Interviewer: A tyrosine sits in a loop of this site, beside a histidine. The target is an Archease domain-containing protein from the Parcubacteria group: MKKYEVLEHKADLKIRAFGKTKEELFQNMLLGMSESQKPEIKDNKKTERKIKIKSLNPLSLLVDFLSEILYFNQINKEIYSNVDFIRFTDTELEARLAGRKVERLGEDIKAVTYHNLDVHQKKDKTWEAIVLFDV

The starting minibinder has 83 residues: QLLHGLEFSAEEIDAFYQRYVDRVNSPEEKKFGLYQARRALKKLEDLMAELEASDDPDAEEKWAIADERANIVLAIIGEIEAR

The predicted pose of the binder on its target:
């Protein structure tokens, strides 16, 4: 099953992600964001970060989640490819991020944007989102 | 596309960017937050320019909302810069 795809865009990074659940959708969008940064892994040591996010509305939860991870990418020099959700509601999440130290990121993602943000559940109950990242 | 930041209230915009006001314990943290806020301001200014050229019957109203959002973000930039 496809997890995410990079869509054509003139200037920025546009990712469509999929999931059978909203949690899986968040995981797959995280994967797309992380791989698009073209990480150069420093070593094989694994790191773990805990995050807790409370958003004002359900639409912004995804952007808040990705923005917090982007902050950690830049401040901790880490990249994350896996998330384990401890708690997940429409407006709150608590999770463990599994990651690795990076020597450098080959591509900078500068911001997660709200531009044309799309998060929806399809008739078959699967989830889809489109996020535009400023690069 | 006229949806940057207009889908969220002034309170939602403030809450989102307010997170960076307290993240100033290193030059890197301060720089990250300033970039996020300045980028948001730039996007709102670009939207306002698009609305000035638009024939959308709601363009003036949307412009005023975007201006309000821009002023909120500008205040946050000032707060981060002062820390």
């Amino acid at each position: 099953m496809k997890k995410y795809e990079v869509l054509e865009h003139k200037a920025d990074l546009k990712i469509r992600a999929f999931g059978k659940t909203k949690e899986e959708l968040f995981q797959n969008m995280l994967l797309g964001m992380s791989e698009s940064q073209k990480p150069e892994i420093k070593d094989n040591k694994k790191t773990e970060r805990k995050i807790k996010i409370k958003s004002l509305n359900p639409l912004s939860l995804l952007v808040d989640f990705l923005s917090e991870i982007l902050y950690f990418n830049q401040i901790n020099k880490e990249i994350y490819s896996n998330v384990d959700f401890i708690r997940f509601t429409d407006t709150e999440l608590e999770a463990r991020l599994a990651g690795r130290k990076v020597e450098r990121l080959g591509e900078d993602i500068k911001a997660v944007t709200y531009h044309n943000l799309d998060v929806h559940q399809k008739k078959d109950k699967t989830w889809e989102a489109i996020v535009l990242f400023d690069v | 596309q006229l949806l940057h930041g207009l889908e969220f209230s002034a309170e939602e915009i403030d809450a989102f960017y307010q997170r960076y006001v307290d993240r100033v314990n290193s030059p890197e943290e301060k720089k990250f937050g300033l970039y996020q806020a300045r980028r948001a301001l730039k996007k709102l200014e670009d939207l306002m320019a698009e609305l000035e050229a638009s024939d959308d019957p709601d363009a003036e109203e949307k412009w005023a909302i975007a201006d309000e959002r821009a002023n909120i973000v500008l205040a946050i930039i000032g707060e981060i810069e002062a820390r």

How do they meet?

Designer: That tyrosine, target Tyr114, meets binder Phe8 and Phe16. Binder Phe32 lies against target Leu70, Tyr71 and Gln74, while binder Arg19, Arg23 and Arg39 pair with acidic residues. All structures and binding effects here are computational predictions, not measurements.

Interviewer: Is changing binder Phe32 to Met and Arg39 to Ser an upgrade or a downgrade?

Designer: A large predicted downgrade, with no reliable placement on the target. Aromatic packing and the salt bridge to target Asp134 are removed together, so their effects cannot be separated.

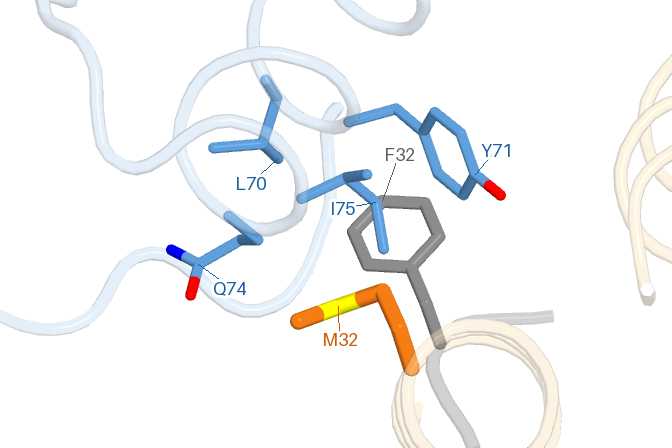
Phe32 to Met near target Leu70, Tyr71 and Gln74, with the old side chain gray, the new orange and target residues blue. Dashes in these pictures mark polar contacts in a single prediction; the discussion ignores those that don't recur across predictions.

Interviewer: Is binding preserved, improved or reduced following Tyr35 to Trp and Lys43 to Asp?

Designer: Improved, by prediction, and both carry forward. The larger ring keeps target Lys110 and also reaches Gln74. Asp43 grazes target Thr113 and His115, where lysine has no lasting contact. Either substitution could be responsible.

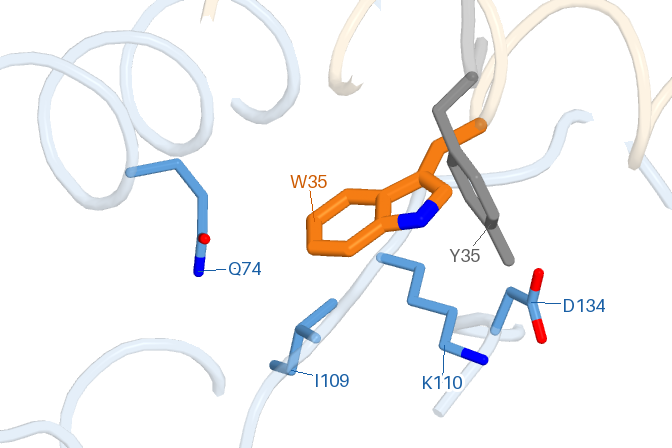
Tyr35 to Trp near target Gln74 and Lys110.

Interviewer: Could Leu3 to Phe give a tighter hold?

Designer: No, a much looser predicted hold. Leucine rests against target His115, whereas phenylalanine finds no stable partner, and binder Trp35 loses target Gln74. The ring may fit poorly here.

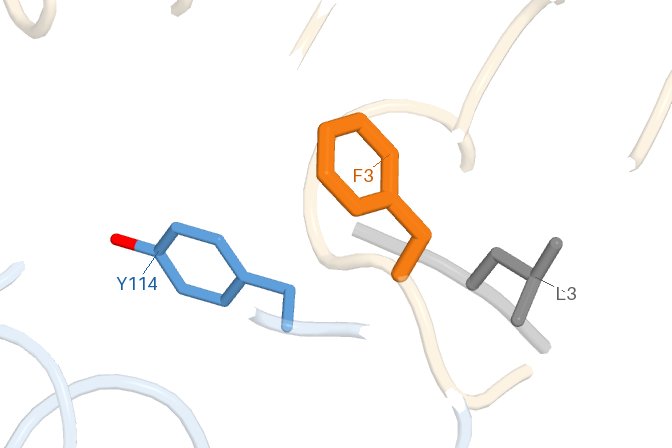
Leu3 to Phe near target Tyr114, with the old binder overlaid on the new pose.

Interviewer: His4 to Leu with Phe8 to Tyr: upgrade or downgrade?

Designer: Neither; a sideways move in the model, so the pair is dropped. Position 4 still meets target Tyr114. In the binder's loop, Tyr8 trades packing against target Asn57, Leu59, Ser60 and Tyr114 for Leu56 contact and a hydrogen bond to Ser60.

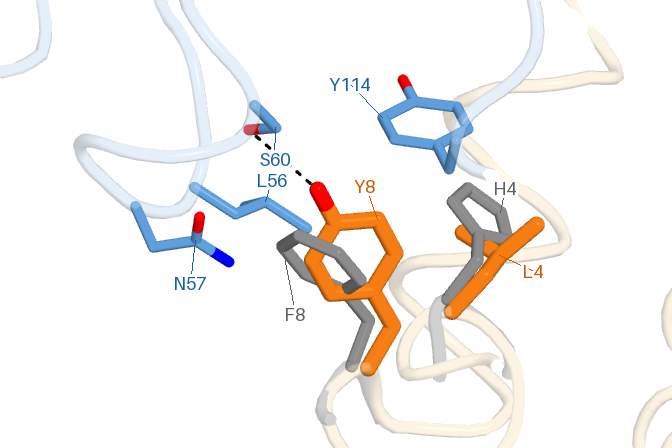
Phe8 to Tyr and His4 to Leu near target Leu56, Ser60 and Tyr114, with the old binder overlaid on the new pose.

Interviewer: What happens to binding after Leu3 to Glu and Trp35 to Met?

Designer: It is predicted to be preserved, and neither is kept. Position 3 leaves target His115 and only skims Asn57 and Leu59. Met35 retains target Lys110 but not Gln74. The binder shifts, bringing its Leu6 onto target Tyr114, which may compensate.

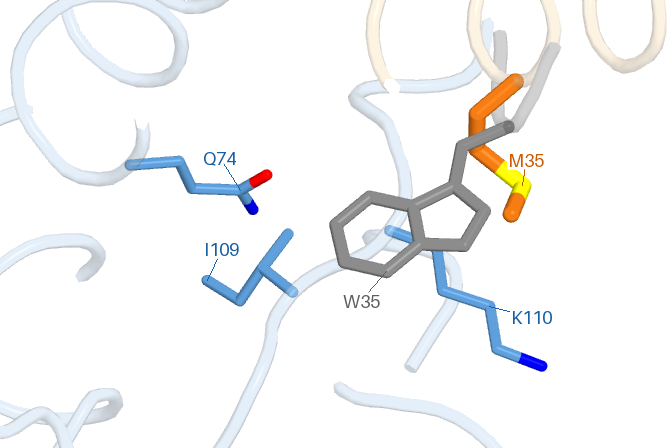
Trp35 to Met near target Gln74 and Lys110.

Interviewer: Could Arg39 to His tighten the hold?

Designer: No, the expected hold is far looser, with no dependable pose. From helix 3, arginine bridges target Asp12 and Asp134. Histidine, shorter and mostly neutral, probably cannot do the same.

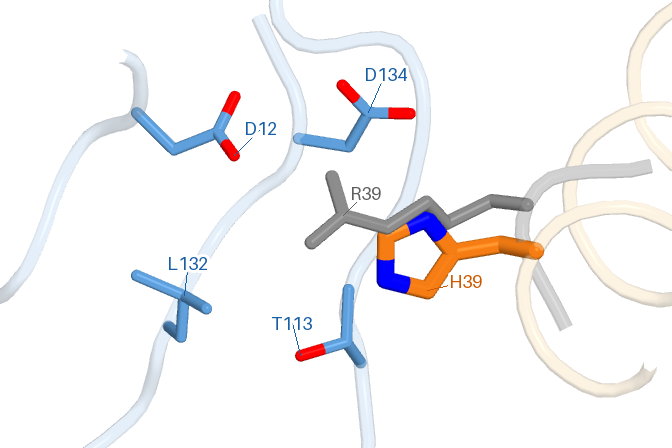
Arg39 to His near target Asp12, Thr113 and Asp134.

Interviewer: Is Leu2 to Val with Arg23 to Pro an upgrade or a downgrade?

Designer: A steep computed downgrade, leaving the placement uncertain. Leu2 only brushes target Asn116, but Arg23 pairs with target Glu68 and leans on Tyr71. Proline removes that charge and may distort helix 2, though this step does not isolate it.

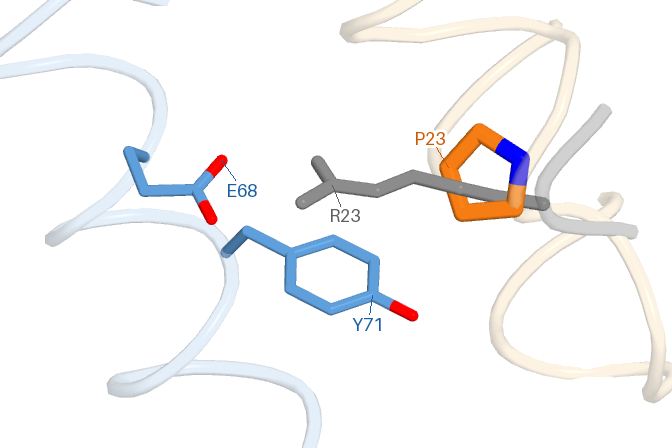
Arg23 to Pro near target Glu68 and Tyr71, overlaid on the earlier pose.

Interviewer: How does binding fare with Glu12 to His and Tyr17 to Gln?

Designer: Preserved, in the prediction, and neither carries forward. His12 keeps target Leu56 but loses the hydrogen bond to Asn57. Gln17 gives up a faint contact with target Tyr114, and the pose shifts.

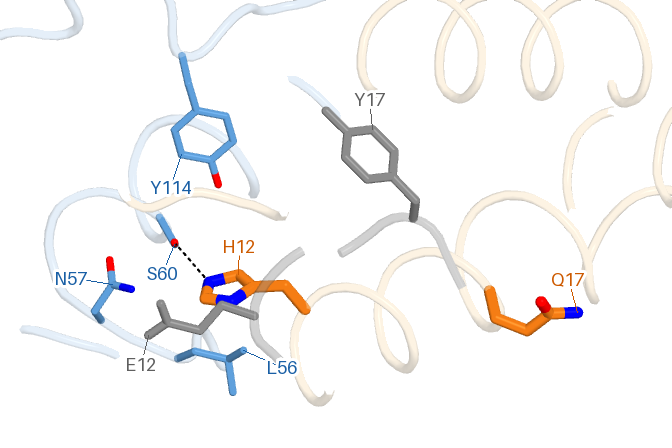
Glu12 to His and Tyr17 to Gln near target Leu56, Asn57 and Tyr114.

Interviewer: Could Arg19 to His strengthen the grip?

Designer: No, the modelled grip is far weaker, and no convincing pose emerges. Arg19 on helix 2 forms a salt bridge with target Asp64, for which histidine probably lacks the reach and charge.

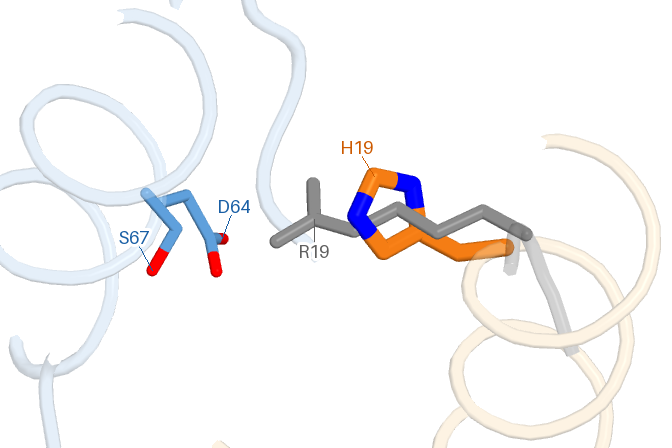
Arg19 to His near target Asp64 and Ser67, overlaid on the earlier pose.

Interviewer: And Arg19 to Lys with Glu29 to Trp: upgrade or downgrade?

Designer: A large predicted downgrade, again without a trustworthy pose. Lysine keeps the charge but changes its geometry. Tryptophan puts bulk where Glu29 hydrogen-bonds to target Tyr71 and touches Ile75. Either could be costly.

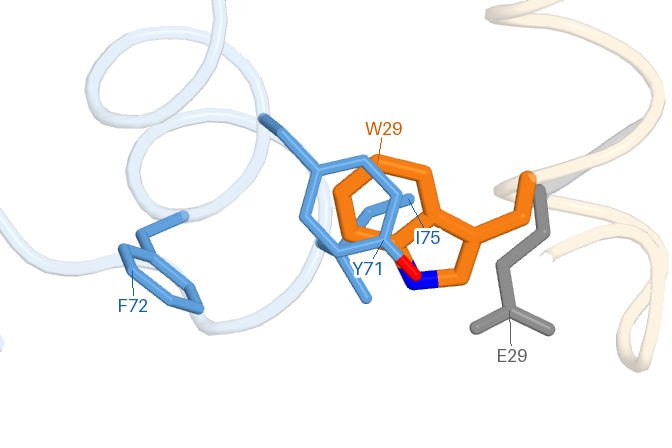
Glu29 to Trp near target Tyr71 and Ile75, overlaid on the earlier pose.

Interviewer: Is binding preserved, improved or reduced by His4 to Leu alone?

Designer: Greatly improved, by prediction, so Leu4 joins Trp35 and Asp43 in the best design so far. It covers target His115 as well as Tyr114, and binder Phe16 gains target Ser60. A nonpolar side chain seems to suit those rings, which suggests Tyr8 cancels the benefit in the earlier pair.

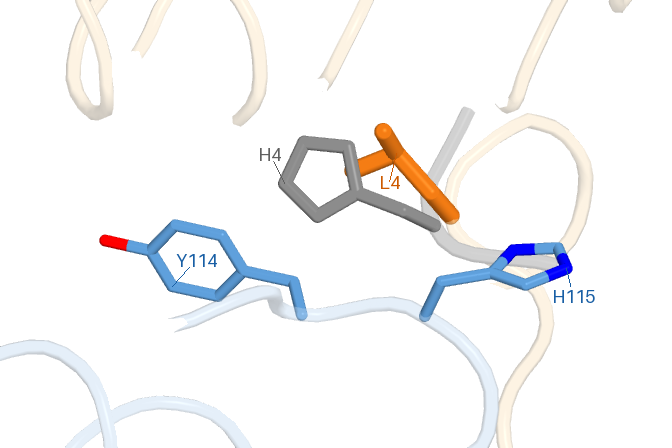
His4 to Leu near target Tyr114 and His115.

Interviewer: Could Leu4 to Asn with Arg39 to Asn hold tighter?

Designer: No, the computed hold is much looser. Polar Asn4 loses target Tyr114 and scarcely reaches His115, while Asn39 forfeits the salt bridges to target Asp12 and Asp134. Both losses plausibly matter.

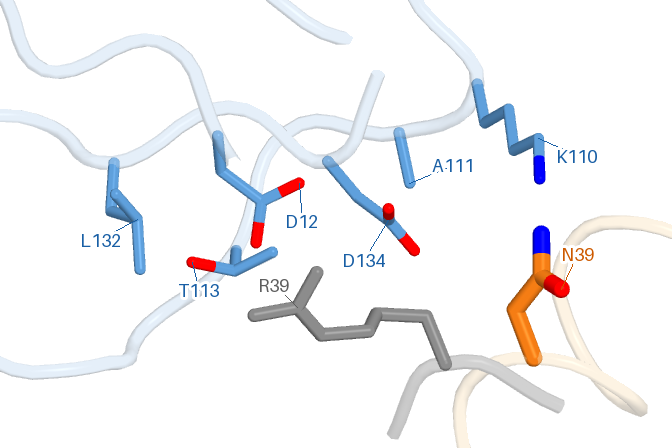
Arg39 to Asn near target Asp12, Lys110 and Asp134.

Interviewer: Is Glu12 to Ser with Glu29 to Leu an upgrade or a downgrade?

Designer: A major downgrade in the model. Packing against target Leu56 and Ile75 survives, but the hydrogen bonds to target Asn57 and Tyr71 go. Losing the Asn57 bond is tolerated with binder His12, so position 29 is the likelier cause, though unproven.

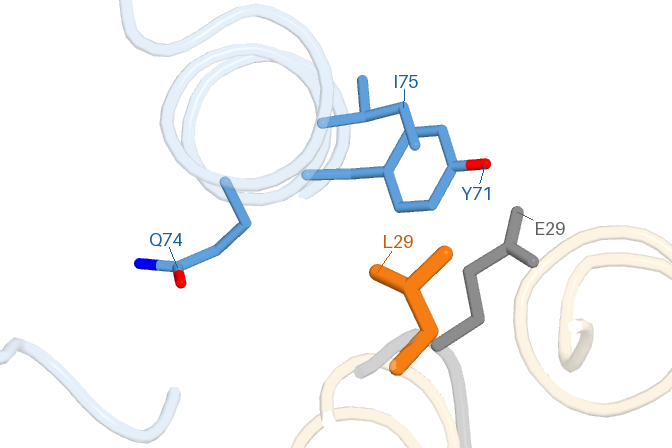
Glu29 to Leu near target Tyr71 and Ile75.

Interviewer: What does Trp35 to Phe do to binding?

Designer: It sharply reduces predicted binding. The smaller ring leaves target Gln74, keeps Lys110 and meets Ala111 and Asp134, while binder Arg39 loses its bridge to target Asp12. The tolerated Met35 variant also lacks the Gln74 contact, so disturbing Arg39 may matter more.

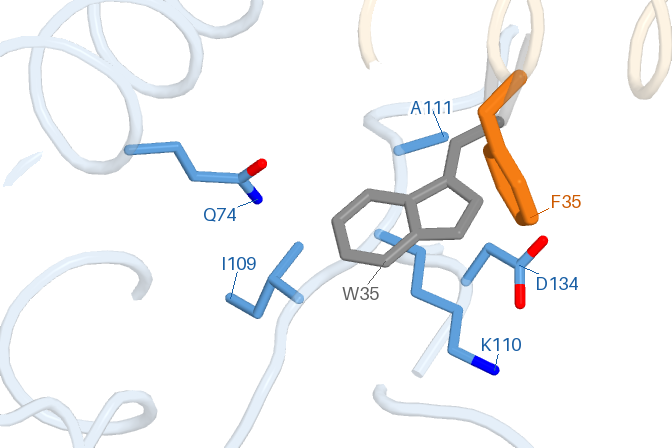
Trp35 to Phe near target Gln74, Lys110, Ala111 and Asp134.

Interviewer: Could Gly5 to Leu with Phe16 to Lys give a tighter hold?

Designer: Yes, a tighter predicted hold, and both are kept. Leu5 reaches target Tyr114, which glycine does not. Lys16 exchanges packing on target Ser60 and Tyr114 for a salt bridge to Asp64. Binder Gln1 and Leu2 also settle against the Tyr114 loop. Neither substitution can take sole credit.

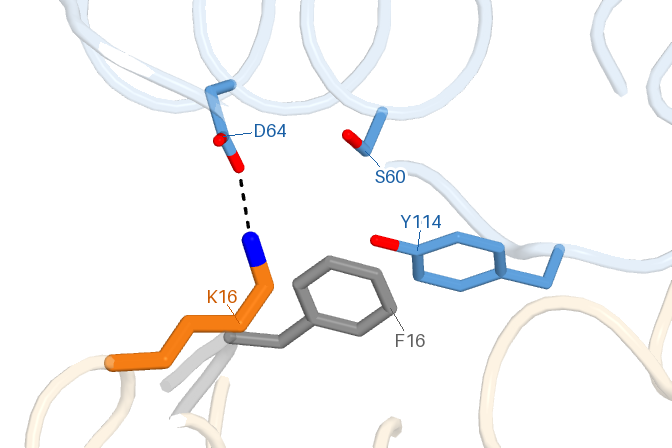
Phe16 to Lys near target Ser60, Asp64 and Tyr114.

Interviewer: Leu2 to Gln with Lys16 to Val: upgrade or downgrade?

Designer: A predicted downgrade. Gln2 gains backbone hydrogen bonding to target Asn116 but gives up leucine's packing on Tyr114 and His115. Uncharged Val16 cannot pair with target Asp64. The new contacts apparently fall short of replacing the old.

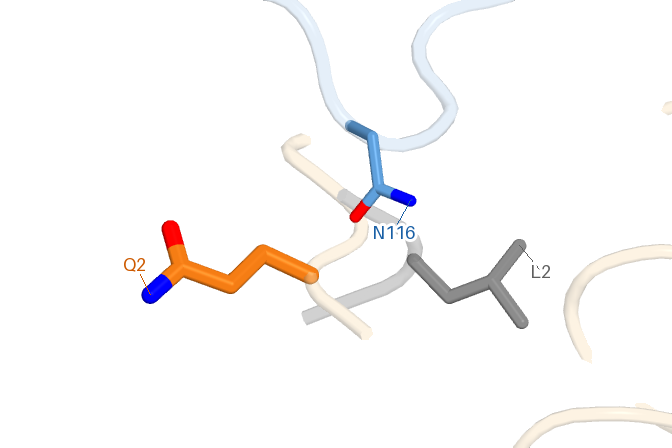
Leu2 to Gln near target Asn116, with the old binder overlaid on the new pose.

Interviewer: Which design comes out best overall?

Designer: The one combining His4 to Leu, Gly5 to Leu, Phe16 to Lys, Tyr35 to Trp and Lys43 to Asp. It has a confidently modelled interface and is predicted to bind far better than the start: QLLLLLEFSAEEIDAKYQRYVDRVNSPEEKKFGLWQARRALKDLEDLMAELEASDDPDAEEKWAIADERANIVLAIIGEIEAR

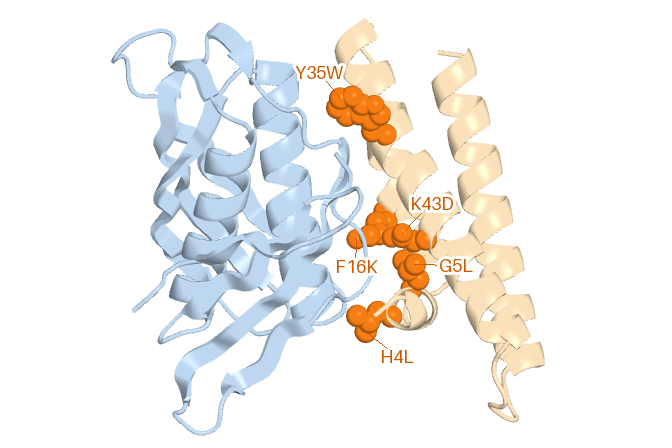
The final complex, with the target pale blue, the binder pale orange and side chains that differ from the start as orange spheres.

Interviewer: So what does this target want from a binder?

Designer: The predictions favor nonpolar packing around target Tyr114 and His115, most clearly from binder Leu4, with Leu2 and Leu5 alongside and Phe8 on target Leu56 and Ser60. They favor long, positive side chains facing the target's acids: Arg39 at Asp134, and Arg19, Arg23 and Lys16 along Asp64 and Glu68. On helix 3 they prefer Trp35 against target Gln74 and Lys110. Glu29 and Phe32 around target Tyr71 also look worth keeping, though, as with Arg23 and Lys16, the evidence comes from paired substitutions.

They argue against histidine at binder positions 19 or 39 and phenylalanine at 3 or 35. Less certainly, they disfavor tyrosine at 8, proline at 23 and hydrophobic replacements for Glu29.